Client: The target is the uncharacterized protein RP756 from Rickettsia prowazekii: MPIVTVTLNNKSFQLYCNNGDEEKVLSLADKLNDKIAEIKLSSPTASFDLLLVMASLNAQAEIAILTEKLYKNGFQNNNHEEEKFAETLTTIASYLENLARKMEK

The starting binder is an antibody Fv: VH: QVQLVQSGAEVKKPGSSVKVSCKASGGAFSTYAYSWVRQAPGQGLEYLGWINVSDGDTKYNEKFKGRVTITADKSTSTAYMELSSLRSEDTAVYYCARGHNGSGSYGLSLPYWGQGTMVTVSS VL: DVVMTQSPLSLPVTLGQPASISCRSSQSIVDDKGDNLLYWFQQRPGQSPRRLIYKASNRISGVPDRFSGSGSGTDFTLKISRVEAEDVGVYYCMQIFNDIPTFGQGTKLEIK

Modelled complex:
């Protein structure tokens, strides 16, 4: 399994991913890093742990908003579209679970 | 959403210099590497060099090393490319691009591009 | 000093037909993990380049599955299984094996 190294708030993390998922993980990590930087502007003394919690909550809120838009617009999910969306959510969830384990230890 | 917005078109005389700006918004500017790529009219893409904003490290294509300088200003979230001793052959569109925030070669993979800046060098 | 050589440089194709673009590097661009450090880019008329393929064969998210990449070492191929009108543009390979990436010359794809 390939390893990608990402940097979040000047801290480096090694993430395992499936072959062919490297660019997707890196793109998601970029978005997370950018969101953390945005939050840090308004919360400059927040600990890294708090920044991650806030970024994670923002991600969950965004997922809820996007899911509601899809439902209201009559989005008829074909299997391919639903699989891609579910894979993205699974990637995010796996990433957050890994970070939570690191913070507990 | 990250955006890279470049400065406007420039017309320059041979022997002068040009400095193109690339303002990044919607992201953590100081954690990324920024690359410069040019394209002469009707020609292919040519890589000029890059800067890693986090540590200020730069690398230049040897073809341009004596004439190109790449810098960054963290306070304005702006990367710059300066090309000196301009020649007519330097007439091109100049692009900036941002890499991934990660290790190794992915910093050079160029997922995000500016709109390009036309630089015309003529007598 | 890795030189990337593309062929053909001009590629007229009938709509719905396949297209194939070759890229050859002057030296191996395989890293110590066995990864081919080769990207494919598309540049539509009047637009900035965008990525299509990374590590020779992996599609970037959002790229249609009619685009595929193959090859290893020094010889690489981009294929479009059924060319569509929106595929018109110039295609570039790029190596990222060295500190300074280098592009191939480009292949202009046109509908004939």
């Amino acid at each position: 399994m390939p390893i990608v190294t990402v940097t979040l708030n000047n801290k480096s993390f090694q993430l395992y991913c499936n072959n062919g998922d490297e660019e997707k993980v890196l793109s998601l990590a970029d978005k997370l890093n950018d969101k953390i930087a945005e939050i840090k502007l308004s919360s400059p003394t927040a600990s890294f742990d708090l920044l991650l919690v806030m970024a994670s909550l923002n991600a969950q809120a965004e997922i809820a908003i996007l899911t509601e838009k899809l439902y209201k617009n009559g989005f008829q999910n074909n299997n391919h579209e639903e699989e891609k969306f579910a894979e993205t959510l699974t990637t995010i969830a796996s990433y957050l679970e890994n970070l939570a384990r690191k913070m507990e230890k | 959403q990250v955006q890279l917005v470049q400065s406007g078109a420039e017309v320059k005389k041979p022997g002068s210099s040009v400095k193109v700006s690339c303002k990044a918004s919607g992201g953590a500017f100081s954690t990324y590497a920024y690359s410069w790529v040019r394209q002469a009219p009707g020609q292919g893409l040519e890589y000029l060099g890059w800067i890693n904003v986090s540590d200020g490290d730069t690398k230049y294509n040897e073809k341009f090393k004596g004439r190109v300088t790449i810098t960054a200003d963290k306070s304005t979230s702006t990367a710059y490319m300066e090309l000196s001793s301009l020649r007519s052959e330097d007439t091109a569109v100049y692009y900036c691009a941002r890499g991934h925030n990660g290790s190794g070669s992915y910093g050079l993979s160029l997922p995000y591009w500016g709109q390009g800046t036309m630089v015309t060098v003529s007598s | 000093d890795v030189v990337m050589t593309q062929s053909p440089l001009s590629l007229p194709v009938t709509l719905g037909q396949p297209a194939s673009i070759s890229c050859r590097s002057s030296q191996s661009i395989v890293d110590d993990k066995g990864d081919n450090l080769l990207y494919w880019f598309q540049q539509r008329p009047g637009q900035s380049p965008r990525r299509l393929i990374y590590k020779a064969s992996n599609r970037i998210s959002g790229v249609p599955d009619r685009f595929s990449g193959s090859g290893s070492g020094t010889d690489f191929t981009l294929k479009i299984s059924r060319v569509e009108a929106e595929d018109v543009g110039v295609y570039y390979c790029m190596q990222i094996f060295n500190d300074i990436p280098t592009f191939g010359q480009g292949t202009k794809l046109e509908i004939k």

How does it sit on the target?

Consultant: All structures and binding effects here are computed, not measured. With each chain numbered sequentially, heavy-chain Tyr32, Arg98 and His100 lie along a target helix around Asp30 and Asp34, while heavy-chain Asn101 reaches a strand at target Thr7. Light-chain Arg51, Tyr54 and Lys55 meet target Glu22 and Glu23 near the start of that helix. This is our baseline until a variant betters it.

Client: Do heavy-chain Y106S and G107P strengthen its hold on the target?

Consultant: No, predicted binding gets weaker. Heavy-chain Ser106 still rests against target Leu26, and position 107 makes no lasting contact as glycine or proline. Light-chain Lys55 loses its salt bridge to target Glu22. Either the missing ring or a stiffer loop could be responsible.

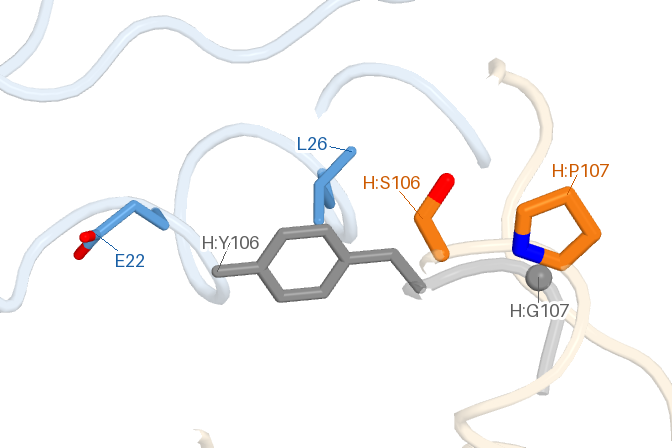
Heavy-chain Y106S and G107P are shown with old side chains in gray, new ones in orange, and target Glu22 and Leu26 in blue. Dashes in these pictures mark polar contacts in a single prediction; the text follows the consensus of the predictions, so the two can differ.

Client: Is binding preserved, improved or reduced following heavy-chain N101S?

Consultant: Preserved, in the prediction, so the baseline stays. Serine gives up packing against target Thr7 but keeps the hydrogen bonds to that residue's backbone and to target Asp30, which may be enough.

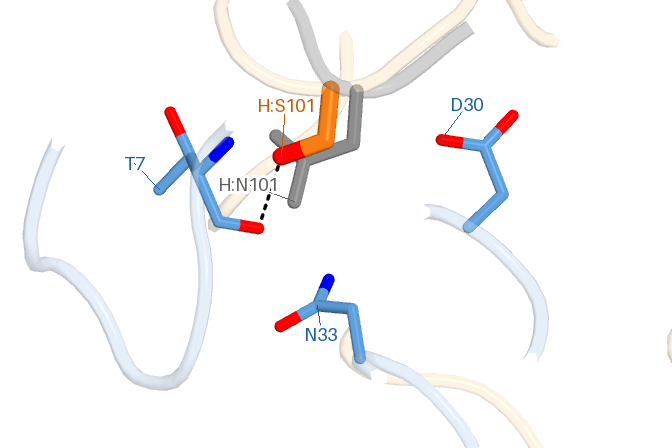
Heavy-chain N101S is shown with target Thr7, Asp30 and Asn33.

Client: With heavy-chain Y106F plus light-chain Y54T and N58H, how does the binder compare with the baseline?

Consultant: It is predicted to bind worse. Heavy-chain Phe106 packs more widely, and light-chain His58 still touches target Gly20. However, light-chain Tyr54 hydrogen-bonds to the target backbone at Gly20, Glu22 and Glu23, whereas the shorter threonine only leans on Glu23. That is the likeliest cost, though no edit is isolated.

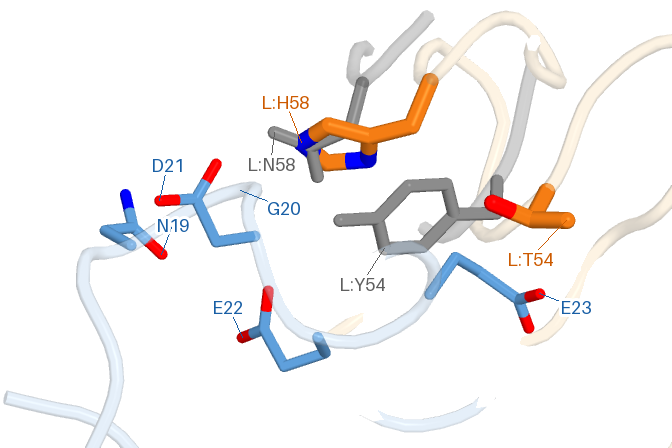
Light-chain Y54T and N58H are shown with target Asn19 through Glu23.

Client: How does binding shift, if at all, with light-chain N58F?

Consultant: Predicted binding shifts sharply upward, and this becomes the baseline. Asparagine touches only target Gly20, while phenylalanine covers Asn19 too. Glycine leaves the backbone exposed, plausibly offering a flat seat for a ring. Heavy-chain Ser103 and Ser109 also gain hydrogen bonds to target Thr5 and Glu23, respectively.

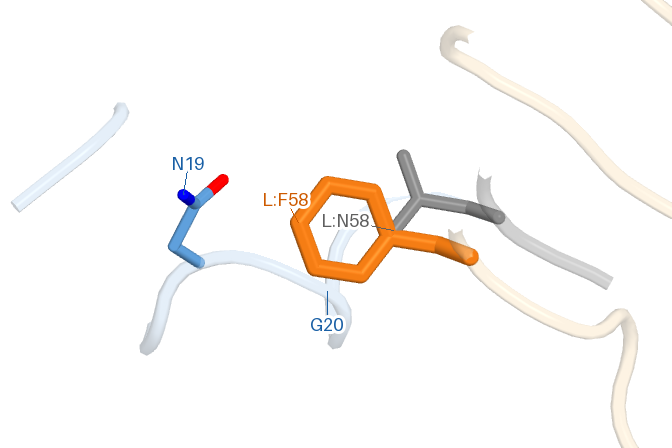
Light-chain N58F is shown with target Asn19 and Gly20.

Client: Do heavy-chain N101S and Y106S together strengthen the hold?

Consultant: No, modelled binding weakens. Heavy-chain Ser101 keeps the asparagine's partners, but Ser106 reaches only target Leu26, where tyrosine also spans Glu22 and Glu23. Since N101S alone is neutral in the starting design, suspicion falls on the lost ring.

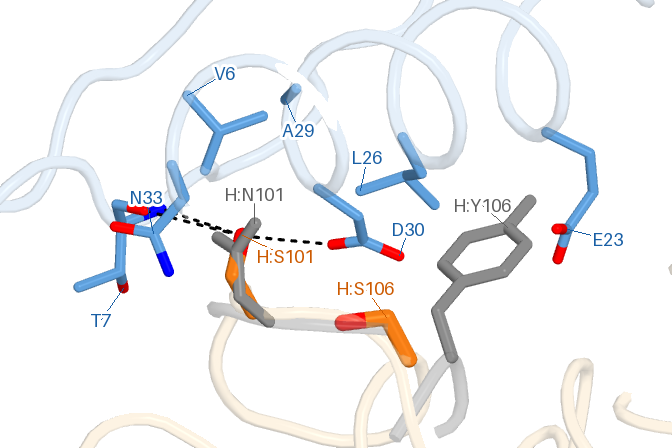
Heavy-chain N101S and Y106S are shown with target Thr7, Glu23, Leu26 and Asp30.

Client: Does heavy-chain A28S preserve, improve or reduce binding?

Consultant: Computed binding is preserved, and the baseline stands. This residue hydrogen-bonds to target Asp34 through its backbone, which alanine and serine supply alike.

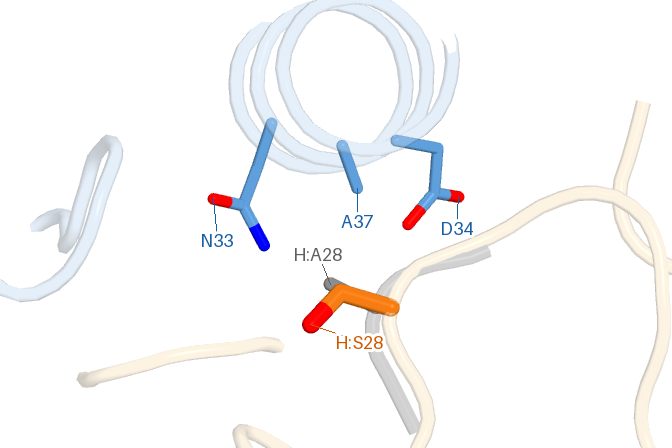
Heavy-chain A28S is shown with target Asn33, Asp34 and Ala37.

Client: Following heavy-chain T31S, how does the binder compare with the baseline?

Consultant: It is expected to bind comparably, so the edit is set aside. Serine retains a hydroxyl and the hydrogen bond to target Asn33, suggesting that threonine's methyl group adds little.

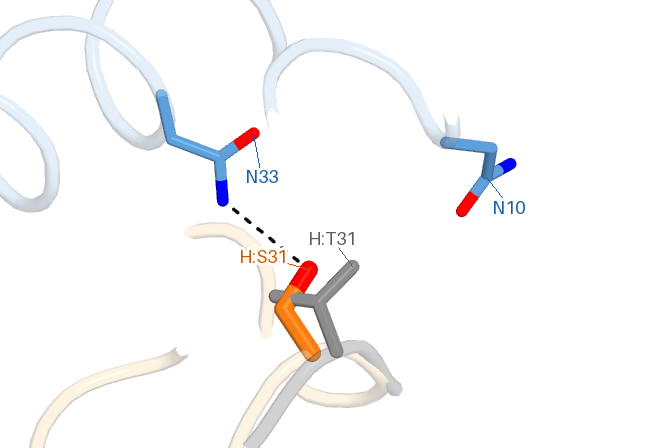
Heavy-chain T31S is shown with target Asn10 and Asn33.

Client: Does binding shift with heavy-chain G27K, Y32R and Y112R?

Consultant: It shifts downward in the prediction. Heavy-chain Lys27 gains packing on target Ala37, Glu38 and Leu41, and heavy-chain Arg32 trades tyrosine's hydrogen bonds for salt bridges to target Asp30 and Asp34. But heavy-chain position 112 loses its hydrogen bond to Asp30, and heavy-chain Arg98 its bridge to Asp34. The added charge may compete for aspartates that already have partners.

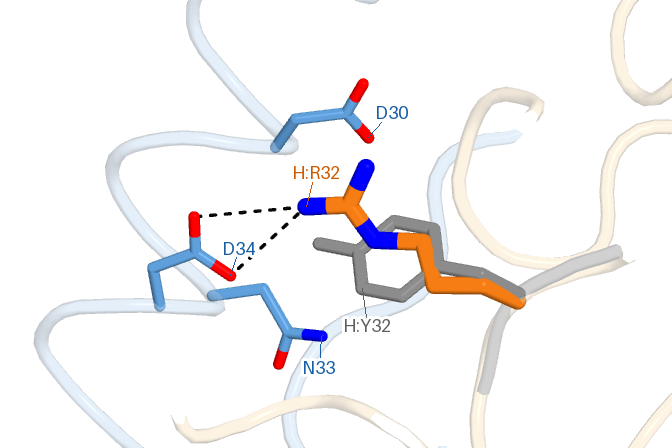
Heavy-chain Y32R is shown with target Asp30, Asn33 and Asp34.

Client: Does heavy-chain N101S strengthen binding now that light-chain Phe58 is present?

Consultant: No, predicted binding stays roughly where it is, and the baseline is unchanged. Serine engages target Thr7 and Asp30 much as asparagine does. This points to heavy-chain Y106S as the costly half of their earlier pairing.

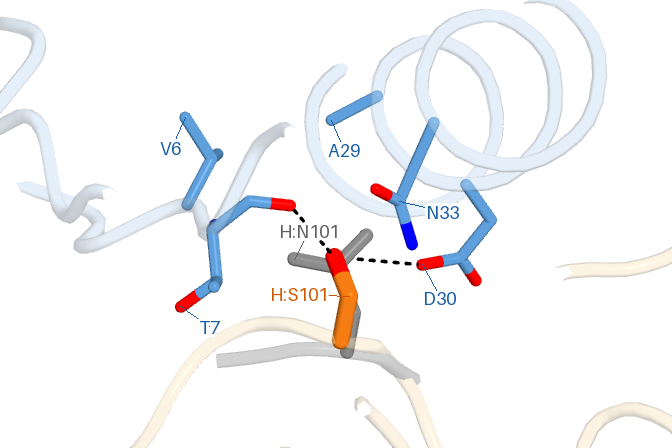
Heavy-chain N101S is shown with target Val6, Thr7, Ala29 and Asp30.

Client: Is binding preserved, improved or reduced following heavy-chain A28S and T31S with light-chain F58N?

Consultant: Greatly reduced, as modelled. The serines still hydrogen-bond to target Asp34 and Asn33, but light-chain Asn58 only grazes target Asn19 and Gly20. Each serine edit is neutral alone, so removing the phenylalanine probably explains the drop.

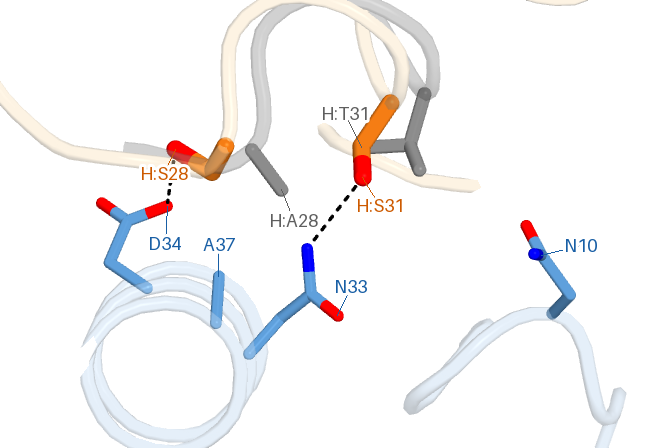
Heavy-chain A28S and T31S are shown with target Asn33 and Asp34.

Client: How does the heavy-chain S109Y variant compare with the baseline?

Consultant: It is predicted to bind worse. Serine hydrogen-bonds to target Glu23, whereas tyrosine finds no stable partner. Heavy-chain His100 and Asn101 also lose some contact with target Asp30, so the bulky ring may displace the loop.

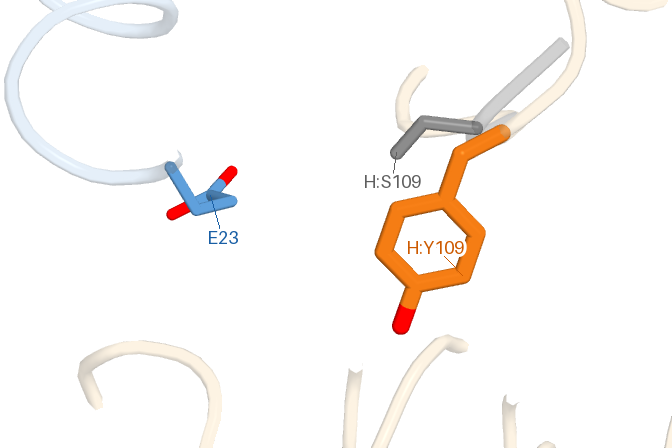
Heavy-chain S109Y is shown with target Glu23.

Client: How does binding shift, if at all, with heavy-chain A28S and T31S plus light-chain S61E?

Consultant: Computed binding shifts slightly upward, and all three edits enter the baseline. The heavy-chain serines keep the existing hydrogen bonds. Light-chain position 61, previously without a steady partner, now brushes target Lys24. Opposite charges could help, but so faint a contact cannot settle the credit.

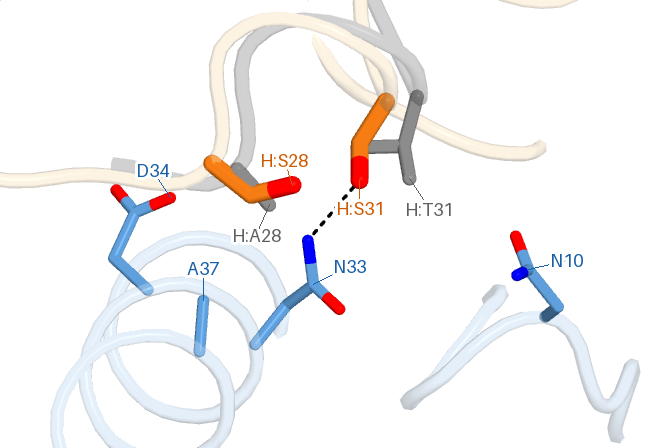
Heavy-chain A28S and T31S are shown with target Asn10, Asn33, Asp34 and Ala37.

Client: Do heavy-chain N101A and Y106S strengthen the hold?

Consultant: No, it is expected to weaken. Heavy-chain Ala101 lets go of target Thr7, keeping only its backbone hydrogen bond to target Asp30. Heavy-chain Ser106 again misses target Glu22 and Glu23, and the result matches the other variants carrying that serine.

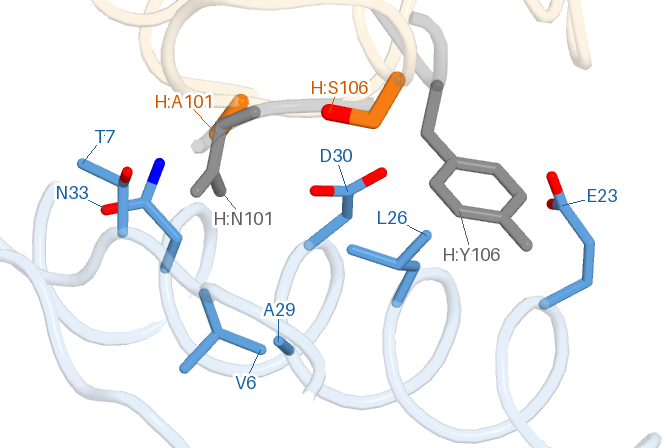
Heavy-chain N101A and Y106S are shown with target Thr7, Glu23, Leu26 and Asp30.

Client: Is binding preserved, improved or reduced following light-chain F58Q?

Consultant: Reduced, by prediction. Glutamine stays against target Gly20 and adds a hydrogen bond to its backbone, but no longer covers target Asn19. The polar bond apparently cannot replace the ring's broad surface.

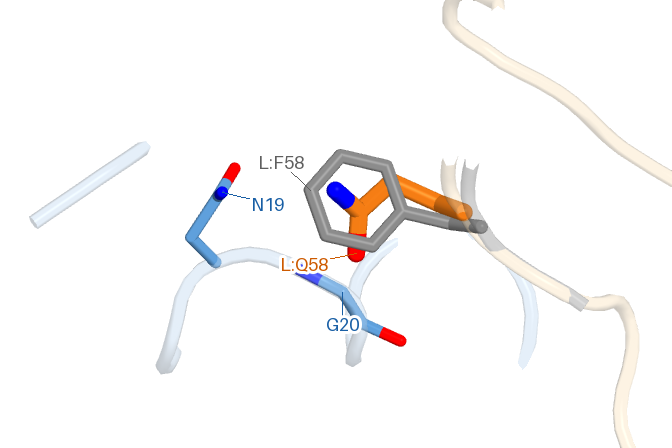
Light-chain F58Q is shown with target Asn19 and Gly20.

Client: Following heavy-chain N101A and G107R, how does the binder compare with the baseline?

Consultant: It is predicted to bind better, and both edits are kept. Heavy-chain Ala101 again retains just its backbone bond to target Asp30, and heavy-chain Arg107, like glycine, has no persistent target contact. Heavy-chain His100 gains packing on target Glu23. Arginine might be drawn to this acidic surface from a distance, but the contacts do not really explain the gain, and neither edit is isolated.

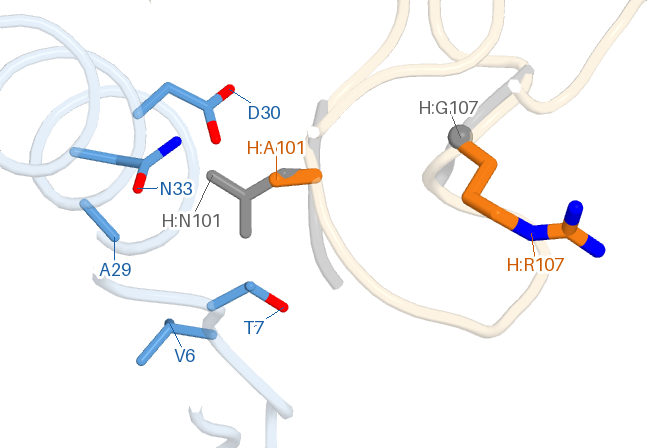
Heavy-chain N101A and G107R are shown with target Thr7, Ala29 and Asp30.

Client: Which design comes out best overall?

Consultant: That variant, with this sequence: VH: QVQLVQSGAEVKKPGSSVKVSCKASGGSFSSYAYSWVRQAPGQGLEYLGWINVSDGDTKYNEKFKGRVTITADKSTSTAYMELSSLRSEDTAVYYCARGHAGSGSYRLSLPYWGQGTMVTVSS VL: DVVMTQSPLSLPVTLGQPASISCRSSQSIVDDKGDNLLYWFQQRPGQSPRRLIYKASFRIEGVPDRFSGSGSGTDFTLKISRVEAEDVGVYYCMQIFNDIPTFGQGTKLEIK

It carries heavy-chain A28S, T31S, N101A and G107R with light-chain N58F and S61E. It is predicted to bind far better than the start, and its interface is modelled with confidence.

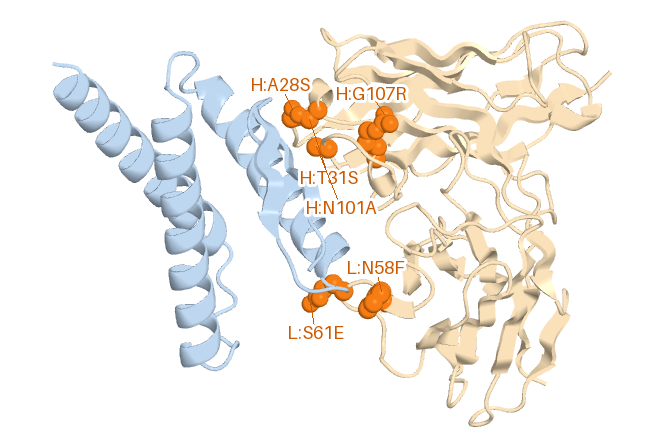
The final complex is shown with the target in pale blue, the binder in pale orange, and side chains that differ from the start as orange spheres.

Client: So what does this target want from a binder?

Consultant: The predictions favor aromatic rings where the target's loop enters its helix. The clearest case is light-chain Phe58 over target Asn19 and Gly20. Combined edits also suggest keeping light-chain Tyr54, which bonds to the backbone there, and heavy-chain Tyr106 across target Glu22, Glu23 and Leu26.

The favored designs give the helix's acidic residues well-placed polar partners. Light-chain Lys55 meets target Glu22, light-chain Arg51 and the small heavy-chain Ser109 meet target Glu23, and heavy-chain Tyr32, Arg98 and His100 hold the stretch around target Asp30 and Asp34. There is more freedom at heavy-chain positions 28 and 101, which bond partly or wholly through the backbone, and at 31, where serine or threonine serves.

The predictions argue against asparagine or glutamine at light-chain 58 and tyrosine at heavy-chain 109. Less certainly, they discourage shrinking light-chain Tyr54 or heavy-chain Tyr106, and replacing the tyrosines beside the target's aspartates with arginines.